The target is a putative N-acetylmuramoyl-L-alanine amidase from Enterobacterales.

Target sequence: MAHADIAPQRKDDPGPLFPWQQLAQQGIGAWPDAQRVNFYLAGRAPHTPVDTASLLELLARYGYDVKPDMTPREQRRVIMAFQMHFRPTLYNGEADAETQAIAEALLEKYGQD

Starting nanobody, numbered sequentially along its chain: QVQLQESGGGLVQAGGSLRLSCAASERIFSKYDMGWFRQGPGKEREFAAAITSILRTTYYADSVKGRFTISRDNDKNTVYLQMNSLKPDDTAVYYCAAHRYLGGPERYRADLADYWGQGTQVTVSS

All structures and changes in binding described here are computed predictions, and none has been confirmed by measurement.

What happens when the starting nanobody takes D33N in CDR1 together with Y101F and G103V in CDR3? Predicted affinity rises. Asn33 removes a negative charge near the target's Glu57. Phe101 lies against the target's Tyr40, Glu104, Leu107 and Glu108, where tyrosine packed only against Glu108, and Val103 settles onto the target's Ser54, which glycine merely brushed. No single mutation can be credited, and all three pass into the template, the best design so far.

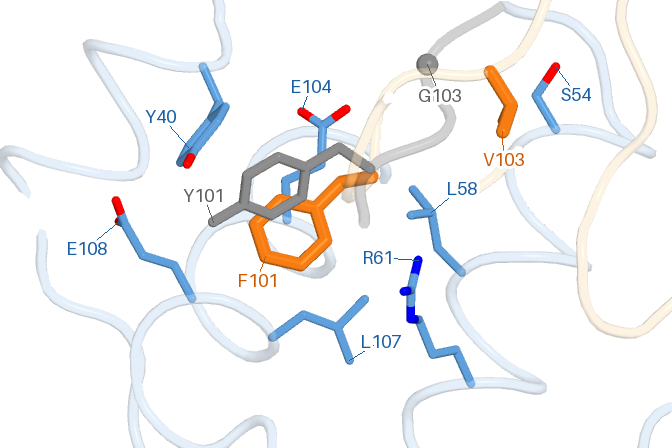
Y101F and G103V near the target's Tyr40, Ser54 and Glu108, with old side chains gray, new ones orange and target residues blue. These views use one predicted model apiece and draw its polar contacts as dashes; the text goes by what most predictions agree on, which may be fewer bonds.

How do R100L, F101H and R107V, all in CDR3, affect this template? Together they are predicted to be very harmful. Leu100 keeps a backbone hydrogen bond to the target's Arg61 but loses the salt bridge to Asp113, and His101 packs against only the target's Leu107. Val107 gives up both a salt bridge to the target's Glu104 and a hydrogen bond to its Tyr40 backbone.

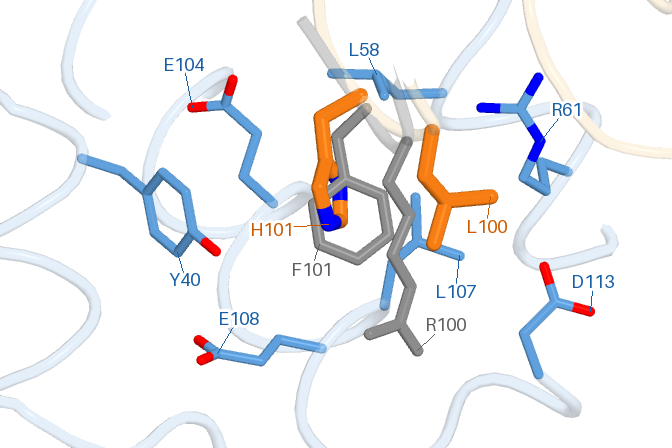
F101H and R100L beside the target's Arg61, Leu107 and Asp113.

What about S53R and T57I in CDR2, with R107Y in CDR3? Predicted affinity falls. Arg53 brings positive charge near the target's Arg61, and Tyr107 trades arginine's links to the target's Glu104 and Tyr40 for a hydrogen bond to Arg44. The binder's Tyr59 also loses its hydrogen bonds. New packing, including Ile57 against the target's Ala53, apparently cannot compensate.

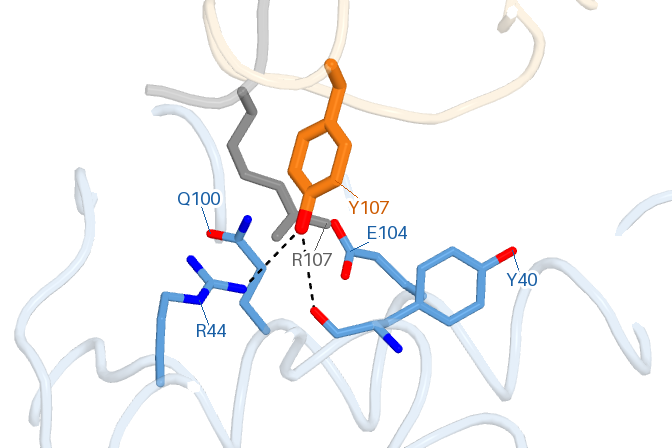
R107Y among the target's Tyr40, Arg44, Gln100 and Glu104.

What does T52D in CDR2 do alone? It is predicted to be very harmful. The binder's Thr52 rests against the target's Glu57 and hydrogen-bonds to it. The variant cannot be placed reliably on the target, so its contacts are unknown, but repulsion between aspartate and that glutamate is a likely cause.

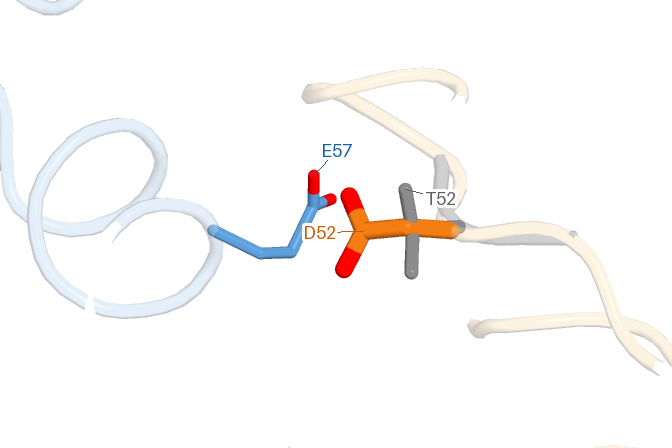
T52D laid onto the earlier design's pose, beside the target's Glu57.

How does T57A, also in CDR2, fare? Predicted affinity falls. Threonine and alanine both only graze the target's Ala53, so the local contacts do not explain this. Elsewhere, the binder's Tyr59 and Arg107 lose hydrogen bonds to the target's backbone at Ser54 and Tyr40, suggesting an indirect effect.

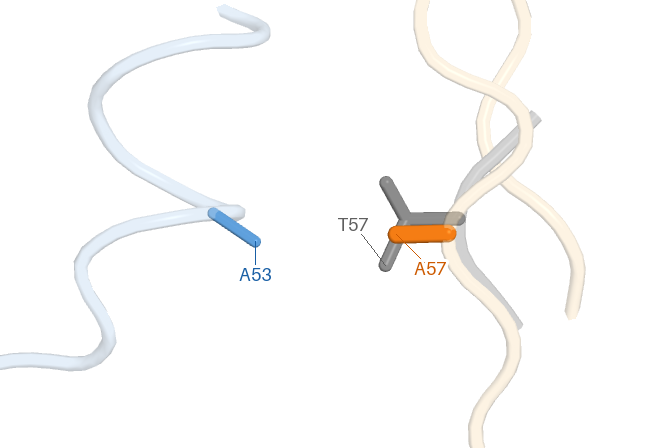
T57A next to the target's Ala53.

What follows from T52E in CDR2? Predicted affinity falls sharply. Glu52 still touches the target's Glu57, but it lacks threonine's hydrogen bond and puts negative charge near both that residue and the target's Asp51. Although the binder's Asn33 and Ser53 gain hydrogen bonds, this result and T52D together suggest that the acidic patch disfavors another acid.

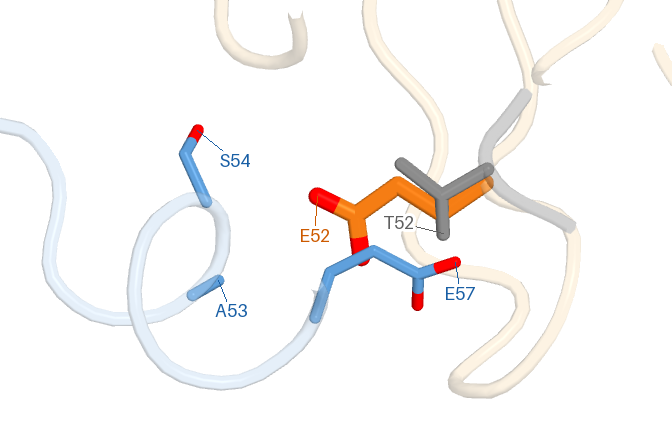
T52E with the target's Ala53, Ser54 and Glu57.

What is the effect of S53N, one position along? It is predicted to be helpful and joins the template. Asparagine makes the same backbone hydrogen bond to the target's Glu57 as serine, so the benefit may arise elsewhere: the binder's Phe101 gains packing against the target's Arg61, and the binder's Leu102 against the target's Tyr40 and Glu104.

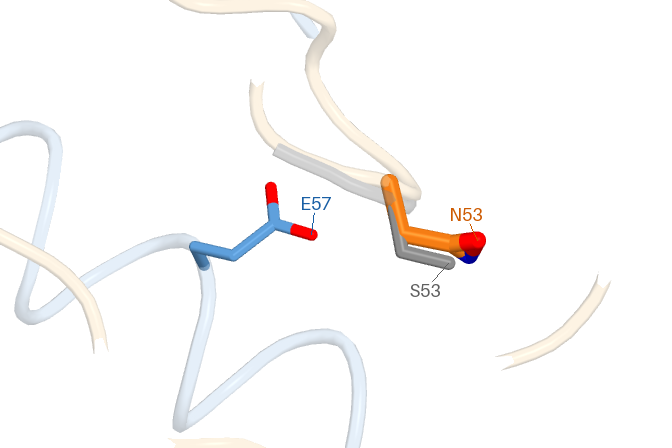
S53N beside the target's Glu57.

How does the template respond to H99F in CDR3? Predicted affinity rises, and Phe99 is carried forward. Neither side chain makes lasting contact with the target. The binder's Arg100 is no longer close to the target's Arg61, so phenylalanine may shape the loop in a way that eases repulsion, though no direct contact accounts for the gain.

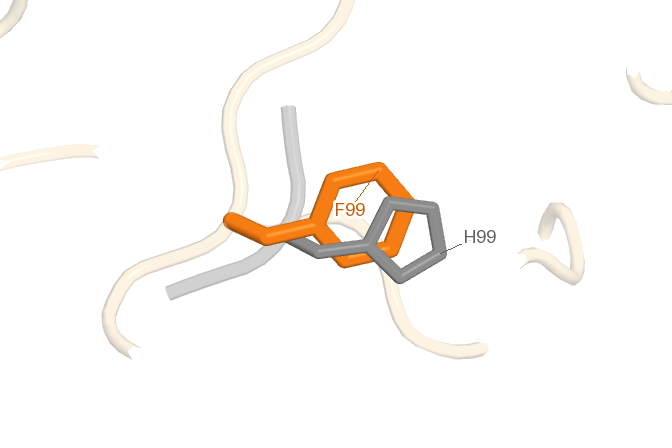
H99F, with no target residue near enough to be drawn.

What comes of combining K31P in CDR1, T52D in CDR2 and Y115F in CDR3? The set is predicted to be very harmful, and no dependable complex emerges. In the template, Lys31 makes a backbone hydrogen bond to the target's Arg61, while the binder's Tyr115 has no stable contact. T52D was very damaging alone and could be explanation enough, so the other two cannot be judged.

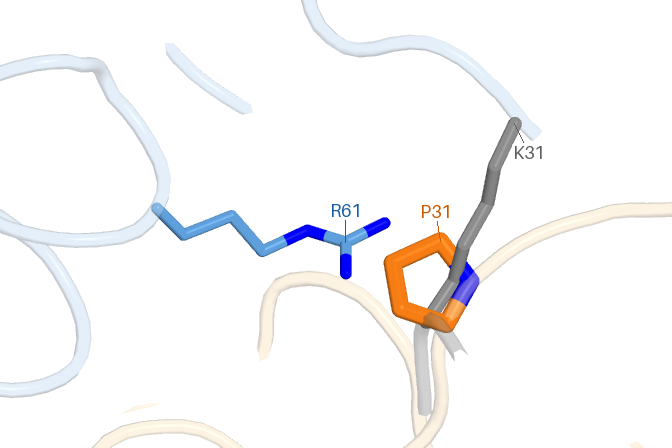
K31P laid onto the earlier design's pose, near the target's Arg61.

What if N33D in CDR1 accompanies F101R and L102I in CDR3? Predicted affinity falls steeply. Asp33 returns negative charge to the vicinity of the target's Glu57, and Ile102 loses leucine's packing against the target's Glu104. Arg101 gains a hydrogen bond to the target's Tyr40 and a salt bridge to Glu104, but abandons the ring's contacts with Arg61, Leu107 and Glu108. Any of these changes could contribute.

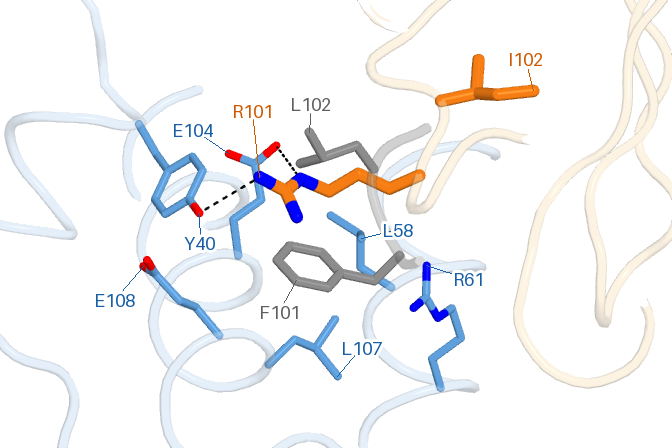
F101R and L102I among the target's Tyr40, Arg61, Glu104, Leu107 and Glu108.

Where do R27Y and Y32K in CDR1, plus L55Y in CDR2, lead? They are predicted to be very harmful, leaving the binder's placement uncertain. The template's Arg27 and Tyr32 only skim the target, whereas its Leu55 nestles among the target's Leu56, Glu57, Val66, Lys67 and Pro68. Tyrosine may be too bulky there, though this trial does not isolate it.

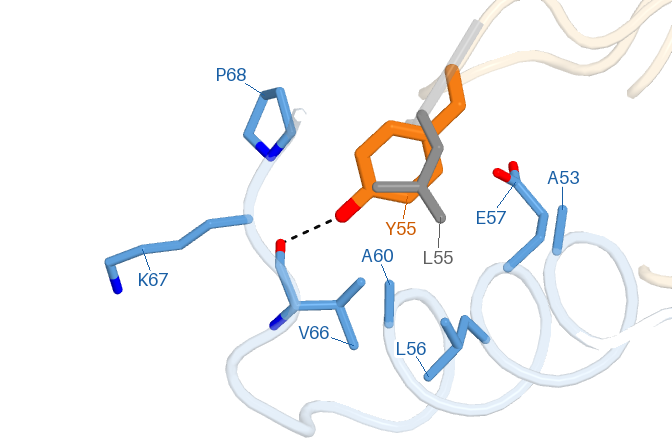
L55Y with the target's Leu56, Glu57, Val66, Lys67 and Pro68.

What does N53R in CDR2 do by itself? It brings a large fall in predicted affinity. The backbone hydrogen bond to the target's Glu57 survives, but the binder's Arg53 and Arg100 now both lie near the target's Arg61. Crowded positive charge is the likely cost, consistent with the earlier trial containing S53R.

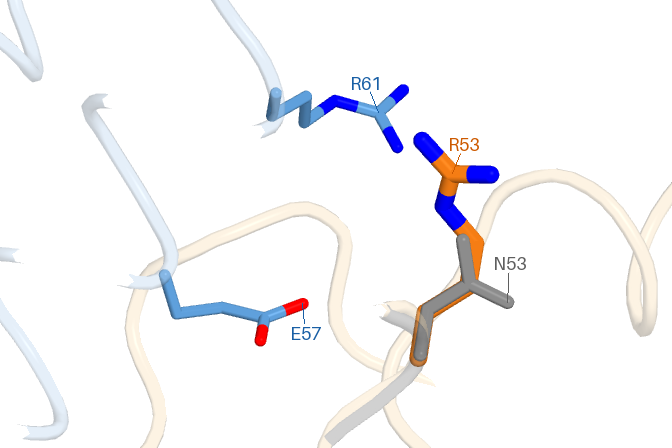
N53R beside the target's Glu57 and Arg61.

How do Y59N in CDR2 and E106W and R107Y in CDR3 work out together? The combination is predicted to be very harmful. Asn59 loses tyrosine's hydrogen bonds to the target's Asp51 and Ser54. Trp106 exchanges a hydrogen bond to the target's Gln100 for packing against Ala42 and Arg44. Tyr107 hydrogen-bonds to the target's Glu104, but the salt bridge and the link to Tyr40 are gone. With so much changed, no one mutation can be blamed.

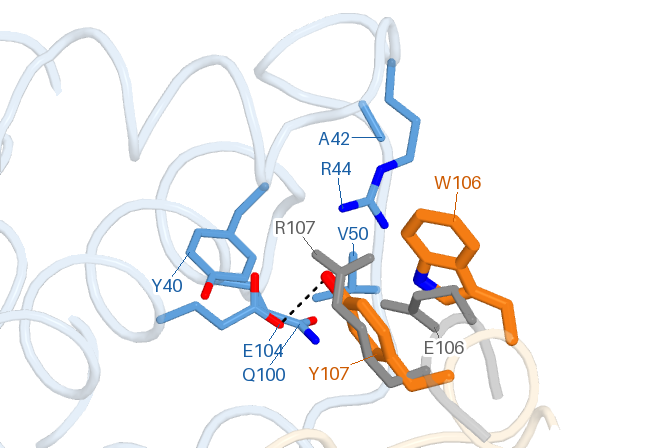
R107Y and E106W near the target's Tyr40, Ala42, Arg44, Gln100 and Glu104.

And P105V in CDR3? Predicted affinity falls. Proline sits against the target's Asp51, while valine finds no consistent partner, and the binder's Tyr59 loses its packing against that aspartate too. Proline's rigid ring may both supply a contact and hold the loop in a useful shape.

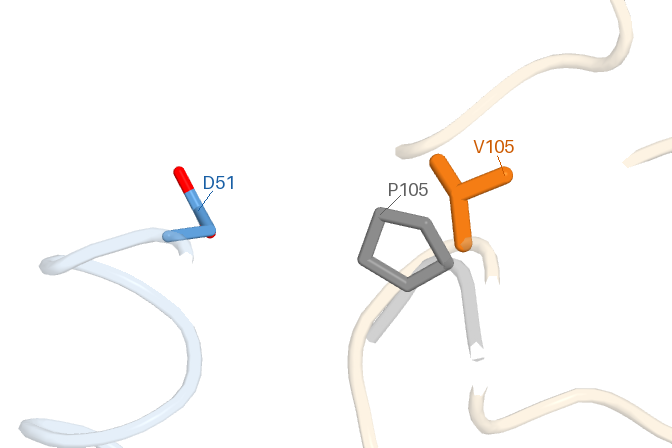
P105V next to the target's Asp51.

What happens with F101Y, which restores the starting residue in CDR3? It is predicted to be harmless, with about the same affinity, and the template keeps Phe101. Both rings pack against the target's Glu104, Leu107 and Glu108; tyrosine loses the contact with Arg61 and adds a hydrogen bond to Tyr40. This hints that the first trial's gain owed more to D33N or G103V, although the template has since changed.

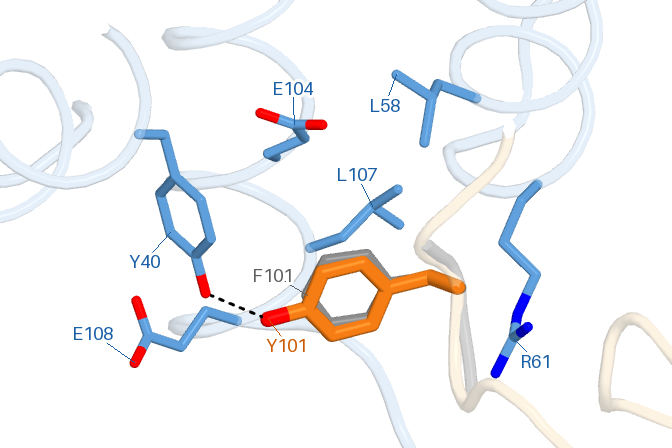
F101Y among the target's Tyr40, Arg61, Glu104, Leu107 and Glu108.

How does F101Q compare with the template? This mutation is predicted to be harmful. Glutamine hydrogen-bonds to the target's Tyr40 and the backbone of Glu108, and still leans on Glu108, but no longer covers Arg61, Glu104 or Leu107. The broad face of an aromatic ring appears to suit this helical surface better than added hydrogen bonds do.

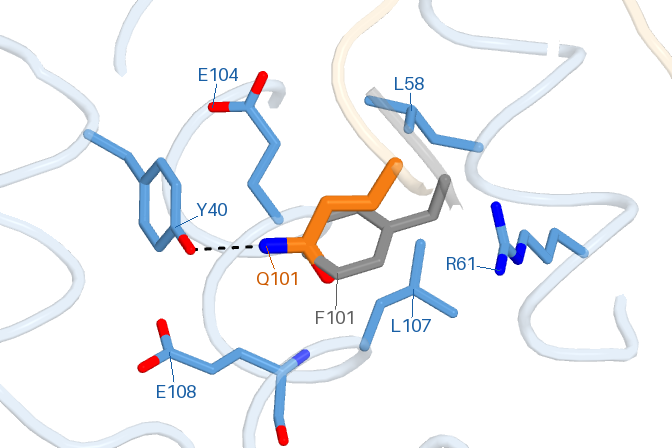
F101Q with the target's Tyr40, Arg61, Glu104, Leu107 and Glu108.

What results from G104R in CDR3? Predicted affinity falls a long way. Glycine only brushes the target's Ser54, whereas arginine hydrogen-bonds to the target's Gln100 and presses against its positively charged Arg44. The binder's Tyr59 and Phe101 each lose some packing as well. Repulsion, added bulk or the loss of glycine's backbone freedom could be responsible.

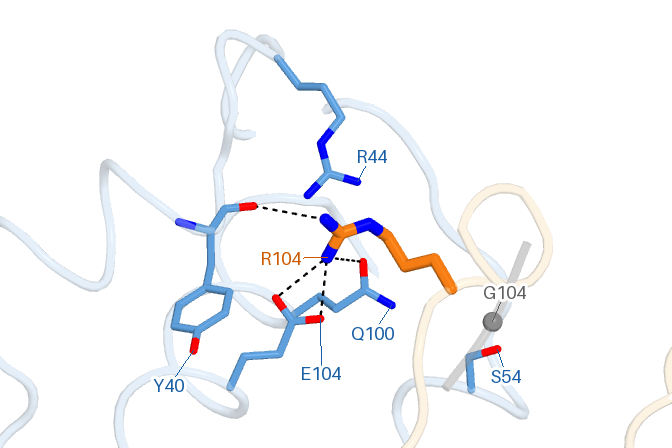
G104R near the target's Arg44, Ser54 and Gln100.

What about N33V in CDR1 with F101N and G104L in CDR3? They are predicted to be very harmful, and the variant has no trustworthy position from which to read contacts. Losing the binder's ring at 101 and its glycine at 104 echoes the previous two trials, but neither effect can be separated from that of N33V.

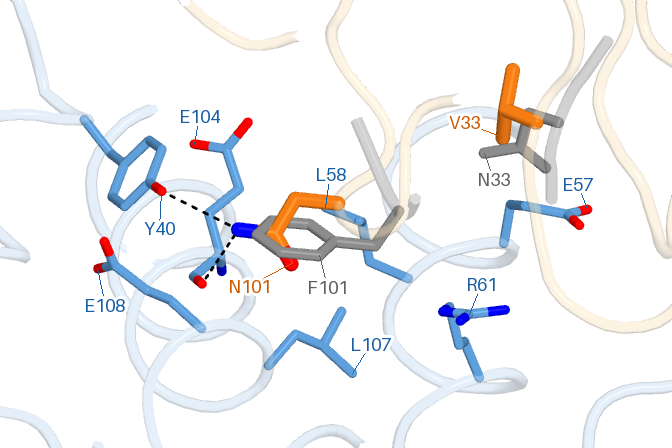
F101N and N33V with the target's Tyr40, Glu57, Arg61 and Glu108.

How does L55T in CDR2 turn out? Predicted affinity falls sharply, and the modelling cannot settle on a bound arrangement. Threonine is shorter and more polar than leucine, so it probably cannot fill the space between the target's helix at Leu56 and Glu57 and its loop from Val66 to Pro68.

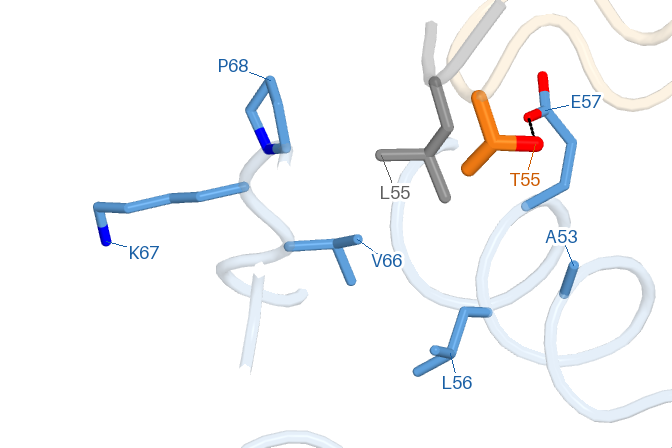
L55T among the target's Leu56, Glu57, Val66, Lys67 and Pro68.

The best design overall carries D33N, S53N, H99F, Y101F and G103V. Its predicted affinity is far above that of the starting nanobody, and its interface is modelled with confidence.

Final sequence: QVQLQESGGGLVQAGGSLRLSCAASERIFSKYNMGWFRQGPGKEREFAAAITNILRTTYYADSVKGRFTISRDNDKNTVYLQMNSLKPDDTAVYYCAAFRFLVGPERYRADLADYWGQGTQVTVSS

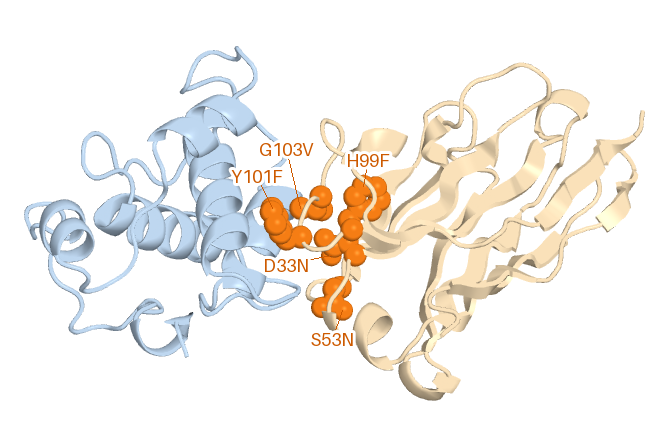
The whole final complex, with the target pale blue, the binder pale orange and the side chains that differ from the start as orange spheres.

The predictions favor a binder that holds the target's helix around Glu57 with CDR2. That means a small, neutral hydrogen-bonding threonine at 52, backbone hydrogen bonds from 53 to 55, and hydrophobic packing from Ile54 and Leu55. Asparagine does best of the residues tried at binder position 53, and threonine beats alanine at 57. The binder's Tyr59 extends this grip to the target's Asp51 and Ser54.

In CDR3, they favor phenylalanine or tyrosine at 101 to cover the target's Glu104, Leu107 and Glu108, with the binder's Phe99, Gly104 and Pro105 probably supporting the loop's shape. The binder's Arg100, Leu102, Val103, Glu106 and Arg107 also make contacts, but their value, like that of neutral Asn33 in CDR1, rests only on combined mutations.

The predictions argue against acidic side chains near the target's Glu57, extra arginines near its Arg61 or Arg44, and disturbing the fit of the binder's Leu55. They also caution against trading broad packing for new hydrogen bonds.